Designing a minibinder against a DUF2089 family protein from Periweissella beninensis

Target sequence: MKLSKNQSKKFNLGEYAMEWFLKLDEQSQNFLKDFIMSSGSLKKLAQDYGVSYPTIRLWVNQLMHKIEAANQENSEFEGAILKMVAQGDLSISNAQEIMKKYQQN

Starting binder sequence: MSYEEFSKEFYKDLEELVDKYKKKSNKVLKKAEGKTLSNKEAVEIYEQLAQLASDFVHGLLPIIAKWSSMEE

Co-folded model of the target and the binder:
Amino acid sequence: MKLSKNQSKKFNLGEYAMEWFLKLDEQSQNFLKDFIMSSGSLKKLAQDYGVSYPTIRLWVNQLMHKIEAANQENSEFEGAILKMVAQGDLSISNAQEIMKKYQQN
Amino acid sequence: MSYEEFSKEFYKDLEELVDKYKKKSNKVLKKAEGKTLSNKEAVEIYEQLAQLASDFVHGLLPIIAKWSSMEE
């Protein structure tokens, strides 16, 4: 609840800033939520999911890699769009729409 | 360490990260509040917010690694 407390929803521009989460597939989003709700306890996660501890550790490692990749992709895309705005090739309002539609995919 | 103590310390780390991001992002957003921004100003605001999001991820990943490695 603490990380999921409406914070990202209350920051309109902050919603764009947390887009790495939205780029994760649904399963990864749910696993991150479950990790947080389990207070980071792999023992609890293994019990809740009915899997072995090595399996949960693998899933956590995979999750971390997916988060980093999603963050990197967003930064590269946003940088390219903002460069076009700075050059005058794209309006800021069109850039906002493009970045929003990109993140919704 | 008991599960309750583990949970309390985990959430303390996480809350500190979230509060830091929230304070910084609010300061950036207030710069744009109620204003018509030039292209340059708008790009600067977006770049600052993008940097804060990246900073958040780079703070979150070590927390995940720390607490996933401490248990058993």

Every target–binder structure here is a computed model, and every binding outcome is a prediction rather than a measurement.

1. Binder Tyr21 touches target Met18, Leu29 touches target Leu13, and Tyr46 lies against target Leu13, Leu82 and Met99. What do p.Tyr21Ile, p.Leu29Ile and p.Tyr46Phe do together? Result: They are predicted to weaken binding greatly, and the starting sequence remains the working design. The variant has no reliably modeled position on the target, and no single mutation can be blamed.

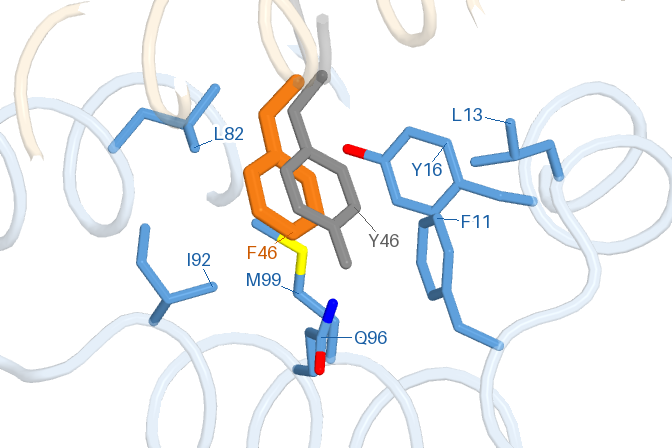
Binder mutation p.Tyr46Phe, with the old side chain gray, the new one orange, and target residues including Leu13, Leu82 and Met99 blue. In every panel, a dashed line is a polar contact in that particular model; only those that persist from model to model count as bonds in the text.

2. Binder Leu14 rests against target Ile36. How does the larger, aromatic side chain of p.Leu14Phe fare? Result: Predicted affinity decreases, so Leu14 stays. The phenylalanine still touches only target Ile36, suggesting that the ring adds bulk without finding a new partner.

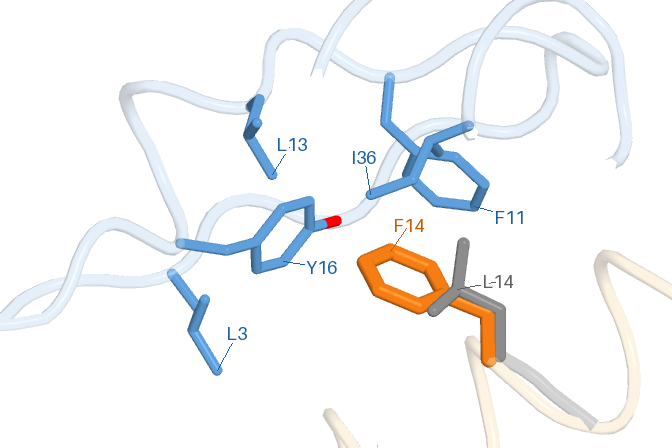
Mutation p.Leu14Phe near target Phe11, Tyr16 and Ile36.

3. Binder Tyr11 hydrogen-bonds to the backbone of target Ile36, Val57 touches target Trp20, Ile67 and Asn71, and Ser68 meets target Phe35, Leu42 and Arg57. What follows from p.Tyr11Glu, p.Val57Ser and p.Ser68Trp? Result: The variant is expected to be a much weaker binder and is dropped. No dependable complex emerges. Lost packing at binder positions 11 and 57, or crowding at 68, could be responsible.

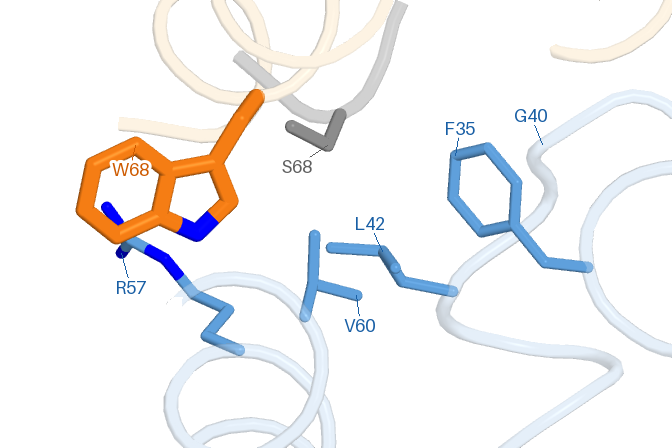
Mutation p.Ser68Trp beside target Phe35, Leu42 and Arg57.

4. Binder Leu29 contacts target Leu13, while binder Val57 and Leu60 both touch target Trp20. What happens with p.Leu29Arg, p.Val57Trp and p.Leu60Gln? Result: Predicted affinity decreases sharply, and the working design stands. The binder cannot be placed with confidence. Charge, bulk and polarity each plausibly disturb these hydrophobic contacts, but their effects cannot be separated.

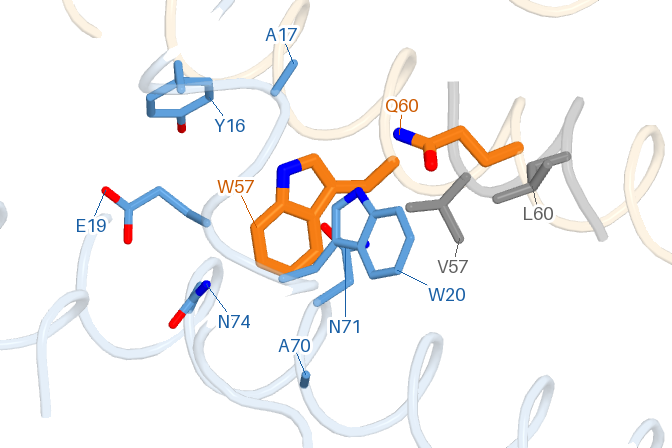
Mutations p.Val57Trp and p.Leu60Gln around target Trp20 and Asn71.

5. In the binder's tail, Glu71 hydrogen-bonds to target Ser41 and the backbone of target Leu42 and Lys43. What does the charge reversal p.Glu71Lys do? Result: It is predicted to strengthen binding and enters the working design. Lys71 makes no lasting target contact, but binder Glu72 takes over, bonding to target Ser41 and the Leu42 backbone. That target site may be more comfortably reached from position 72.

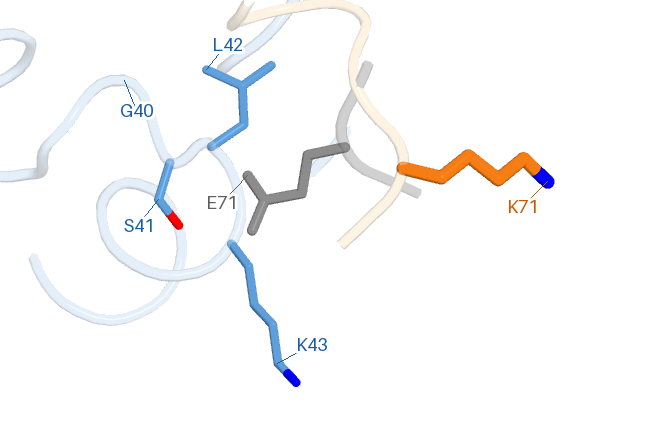
Mutation p.Glu71Lys with target Ser41, Leu42 and Lys43.

6. Binder Leu49 sits against target Leu13, while binder Ala50 and Ser69 graze target Glu78 and Arg57, respectively. How do p.Leu49Phe, p.Ala50Asn and p.Ser69Asp fare? Result: The set is predicted to diminish binding severely and is discarded. With no trustworthy bound arrangement, there are no contacts to explain why.

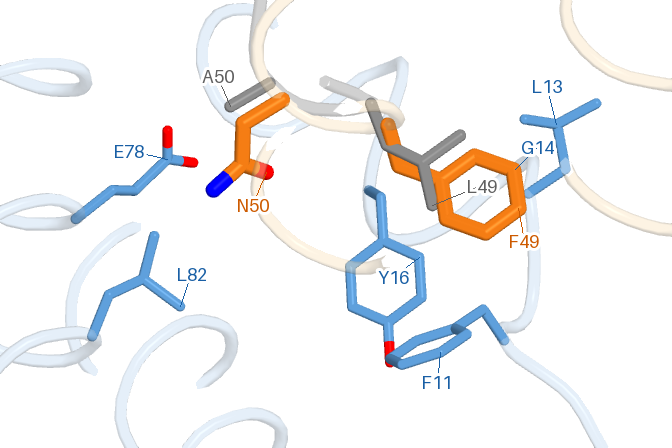
Mutations p.Leu49Phe and p.Ala50Asn near target Leu13 and Glu78.

7. Binder Ser54 hydrogen-bonds to target Asn71. What comes of a longer polar side chain, p.Ser54Gln? Result: This variant is expected to be a weaker binder, so Ser54 stays. Gln54 bonds to target Ser75 instead. Some contacts appear elsewhere, but binder Tyr21 loses target Met18 and binder Phe56 loses target Trp20. The extra length may shift how the binder sits.

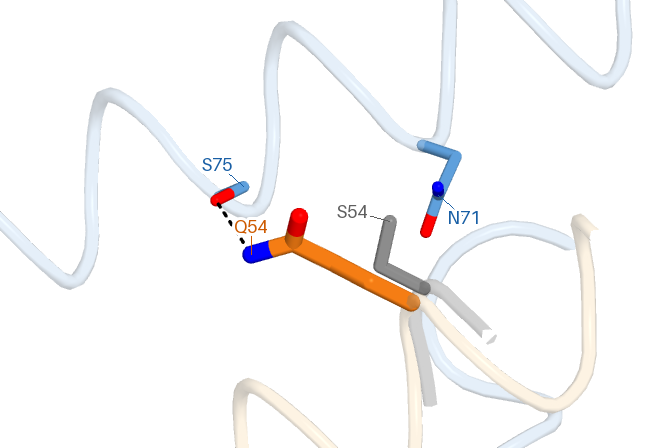
Mutation p.Ser54Gln with target Asn71 and Ser75.

8. Binder Ala50 only brushes the acidic target residue Glu78. What does p.Ala50Arg change? Result: Predicted affinity is about the same, and the mutation is not adopted. Arg50 forms salt bridges with target Glu19 and Glu78, while binder Tyr46 loses target Ile92. The charge pairs may only just repay the cost of shedding water and immobilizing a flexible side chain.

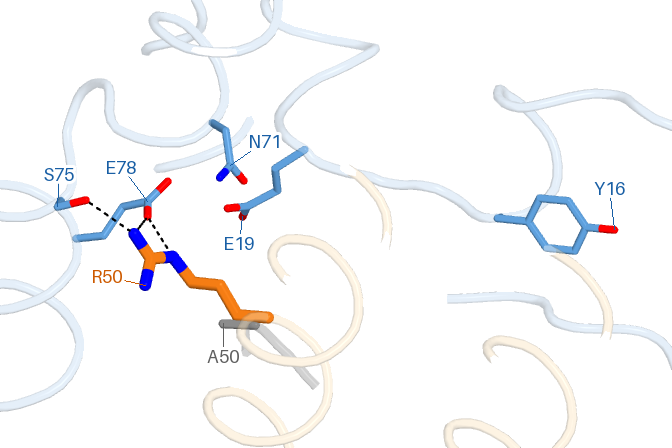
Mutation p.Ala50Arg near target Glu19, Ser75 and Glu78.

9. Binder Ile64 nestles against target Phe35 and Met64. How does its isomer behave in p.Ile64Leu? Result: The swap is predicted to weaken binding and is not kept. Leucine retains both partners and adds target Leu32, so the contacts alone do not explain the decline. Isoleucine's branching may fit this surface better.

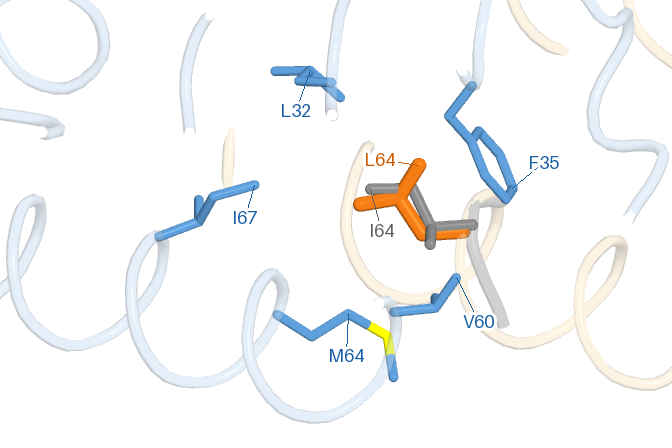
Mutation p.Ile64Leu among target Leu32, Phe35 and Met64.

10. Binder Asn39 touches target Val85, Ala50 grazes target Glu78, and Ala65 contacts target Met64. What do p.Asn39Asp, p.Ala50Arg and p.Ala65Lys do together? Result: They are predicted to boost binding, and all three join the working design. Asp39 keeps target Val85 and adds packing and a backbone hydrogen bond with target Ile92. Arg50 lies along target Ser75 and Glu78, while Lys65 scarcely reaches target Met64. Since p.Ala50Arg alone was neutral, the new backbone bond is a plausible contributor, though no variant isolates it.

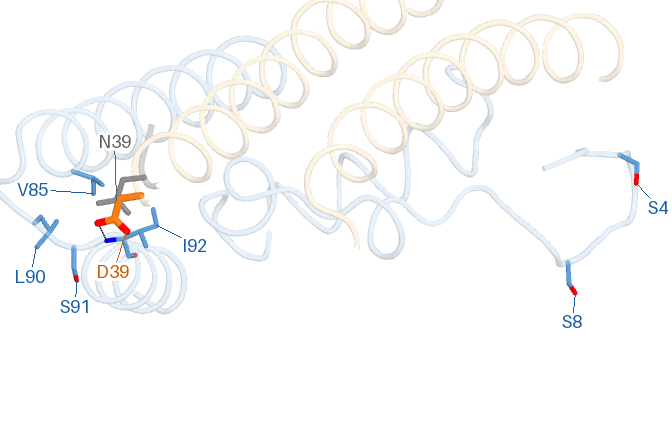
Mutation p.Asn39Asp beside target Val85, Ser91 and Ile92.

11. Binder Glu15 skims target Lys2 and Leu3, Val18 touches target Phe11, and Glu72 bonds to target Ser41 and the Leu42 and Lys43 backbone. What follows from p.Glu15Tyr, p.Val18Met and p.Glu72Gln? Result: Predicted affinity hardly moves, leaving the working design as it is. Tyr15 and Met18 find no consistent partner, and Gln72 keeps only the bond to target Ser41. The tail's bonds to the target backbone may therefore be dispensable.

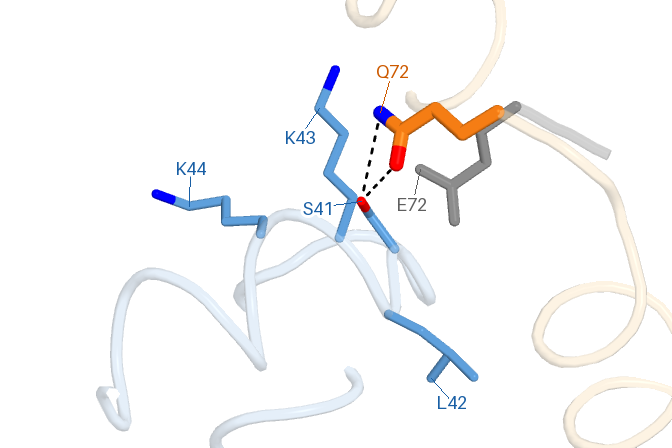
Mutation p.Glu72Gln with target Ser41, Leu42 and Lys43.

12. Binder Val57 meets target Trp20, Ile67 and Asn71. What does one more carbon do in p.Val57Leu? Result: Predicted affinity decreases steeply, and Val57 is retained. Leucine has the same partners, but contacts shift elsewhere: binder Tyr3, for example, loses its hydrogen bond to target Ser39, and binder Arg50 leaves target Ser75. This site probably has so little room that a larger residue displaces the binder.

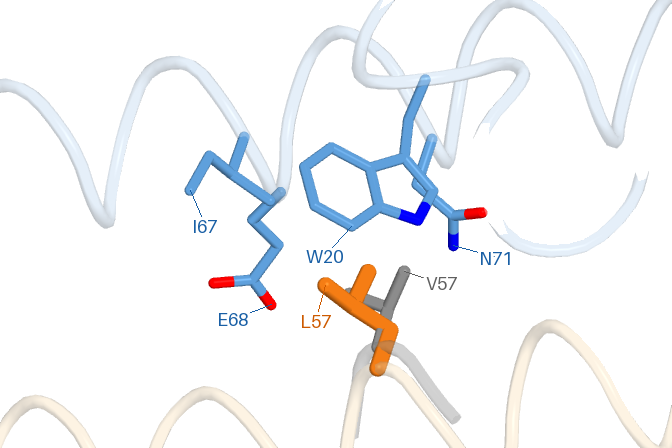
Mutation p.Val57Leu among target Trp20, Ile67 and Asn71.

13. Binder Glu4 has no regular target partner, Val43 touches target Leu82 and Val85, and Phe56 touches target Leu13, Met18 and Trp20. How do p.Glu4Gln, p.Val43Glu and p.Phe56Met fare? Result: A far weaker binder is expected, and the variant is set aside. Its placement on the target is uncertain. A charge in the hydrophobic patch facing binder position 43 is one possible cause, and the lost ring at 56 is another.

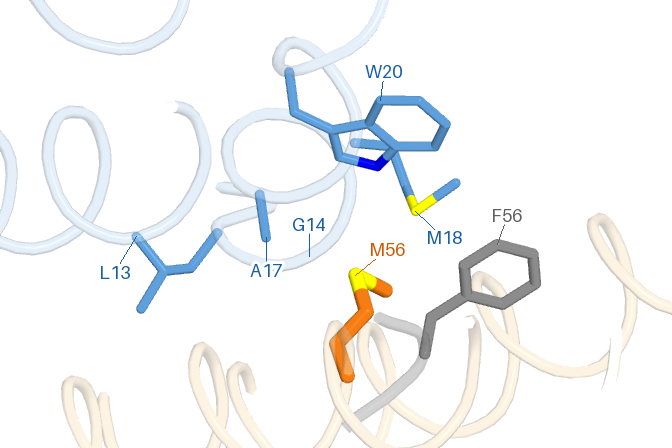
Mutation p.Phe56Met near target Leu13, Met18 and Trp20.

14. Binder Phe6 lies over target Gly40 and Ser41, Ser54 bonds to target Asn71, and Ser69 brushes target Arg57. What happens with p.Phe6Gln, p.Ser54Asn and p.Ser69Thr? Result: Predicted affinity increases, and this variant becomes the working design. Gln6 hydrogen-bonds to the backbone of target Ser39, Asn54 preserves the bond to target Asn71 that glutamine lost, and Thr69 has no persistent contact. A polar residue at binder position 6 may suit this polar target loop, but the credit belongs to the set.

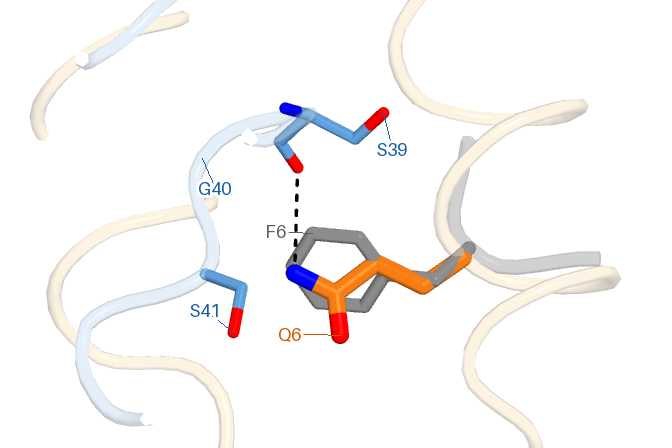
Mutation p.Phe6Gln beside target Ser39, Gly40 and Ser41.

15. Binder Asp39 touches target Val85 and Ile92 and hydrogen-bonds to the latter's backbone. What does p.Asp39Tyr do? Result: It is predicted to diminish binding, so Asp39 stays. Tyrosine keeps both neighbors but lacks the backbone bond, and binder Tyr46 loses target Ile92 and its hydrogen bond to target Gln96. A compact hydrogen-bond acceptor seems to fit better than a bulky ring.

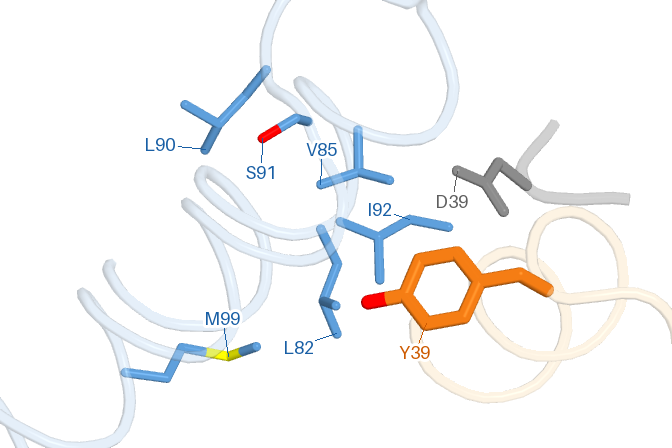
Mutation p.Asp39Tyr near target Val85 and Ile92.

16. Binder Ile64 still contacts target Phe35 and Met64. What comes of introducing an amide with p.Ile64Gln? Result: The mutation is predicted to weaken binding drastically and is rejected. No convincing complex is obtained. Burying a polar group against these nonpolar side chains probably leaves its hydrogen-bonding needs unmet.

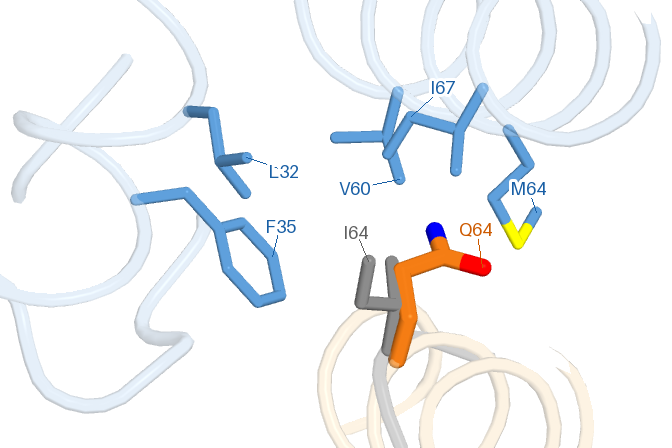
Mutation p.Ile64Gln, overlaid on the working design's pose, with target Phe35 and Met64.

17. Binder Ile45 rests on target Phe11. How does p.Ile45Phe fare? Result: Binding is predicted to stay much the same, and Ile45 remains. The ring keeps target Phe11 and adds target Met1 and Leu3. However, binder Asp39 loses its bond to target Ile92, Val43 leaves target Leu82, and Phe56 leaves target Trp20, so gains and losses may cancel.

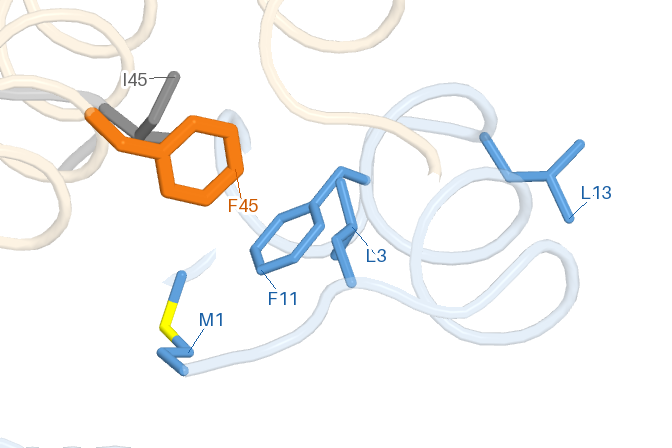
Mutation p.Ile45Phe with target Met1, Leu3 and Phe11.

18. Binder Val43 touches target Leu82 and Val85, and Leu49 touches target Leu13. Binder Tyr46 spans target Phe11, Tyr16, Leu82, Ile92 and Met99 and bonds to target Gln96. What do p.Val43Ile, p.Tyr46Val and p.Leu49Asp do? Result: The variant is expected to be a weaker binder and is not carried forward. Ile43 keeps only target Val85, Val46 keeps only target Leu82, and Asp49 has no stable partner. Reduced hydrophobic packing is the likely cause, though each mutation's share is unknown.

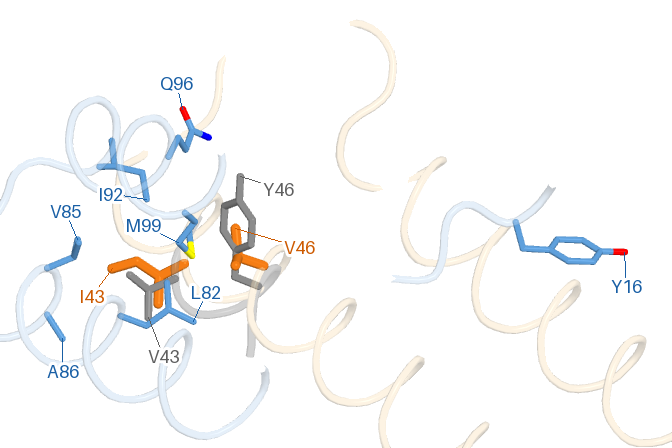
Mutations p.Tyr46Val and p.Val43Ile near target Leu82, Val85 and Gln96.

The best design overall is variant 14, which is expected to be a much stronger binder than the starting sequence. It carries p.Phe6Gln, p.Asn39Asp, p.Ala50Arg, p.Ser54Asn, p.Ala65Lys, p.Ser69Thr and p.Glu71Lys.

Final binder sequence: MSYEEQSKEFYKDLEELVDKYKKKSNKVLKKAEGKTLSDKEAVEIYEQLRQLANDFVHGLLPIIKKWSTMKE

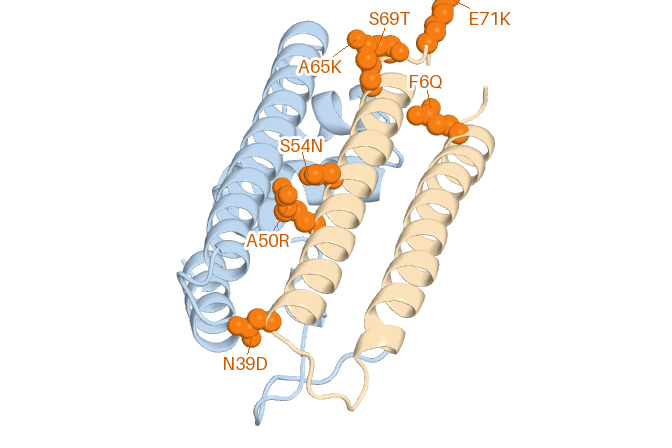
The final complex, with the target pale blue, the binder pale orange, and side chains that differ from the start as orange spheres.

The predictions favor a closely fitted hydrophobic face on the binder's second helix. Single mutations make the clearest case for Val57 against target Trp20 and Ile64 against target Phe35 and Met64, both beta-branched residues for which even leucine is a poorer substitute. Combined mutations also suggest keeping binder Val43, Leu49 and Leu60 nonpolar, Phe56 aromatic, and Tyr46 across the patch around target Leu82. On the first helix, Phe10, Tyr11 and Leu14 cover target Ile36.

Around this face, the predictions favor well-placed hydrogen bonds: a compact acceptor at binder position 39 for the target Ile92 backbone, a short polar residue at 54 for target Asn71, glutamate or glutamine at 72 for target Ser41, and possibly glutamine at 6 for target Ser39. They argue against extra bulk at binder positions 14, 39, 54 and 57, and against polar or charged groups in the hydrophobic face. Added contacts, even salt bridges, do not by themselves ensure higher predicted affinity.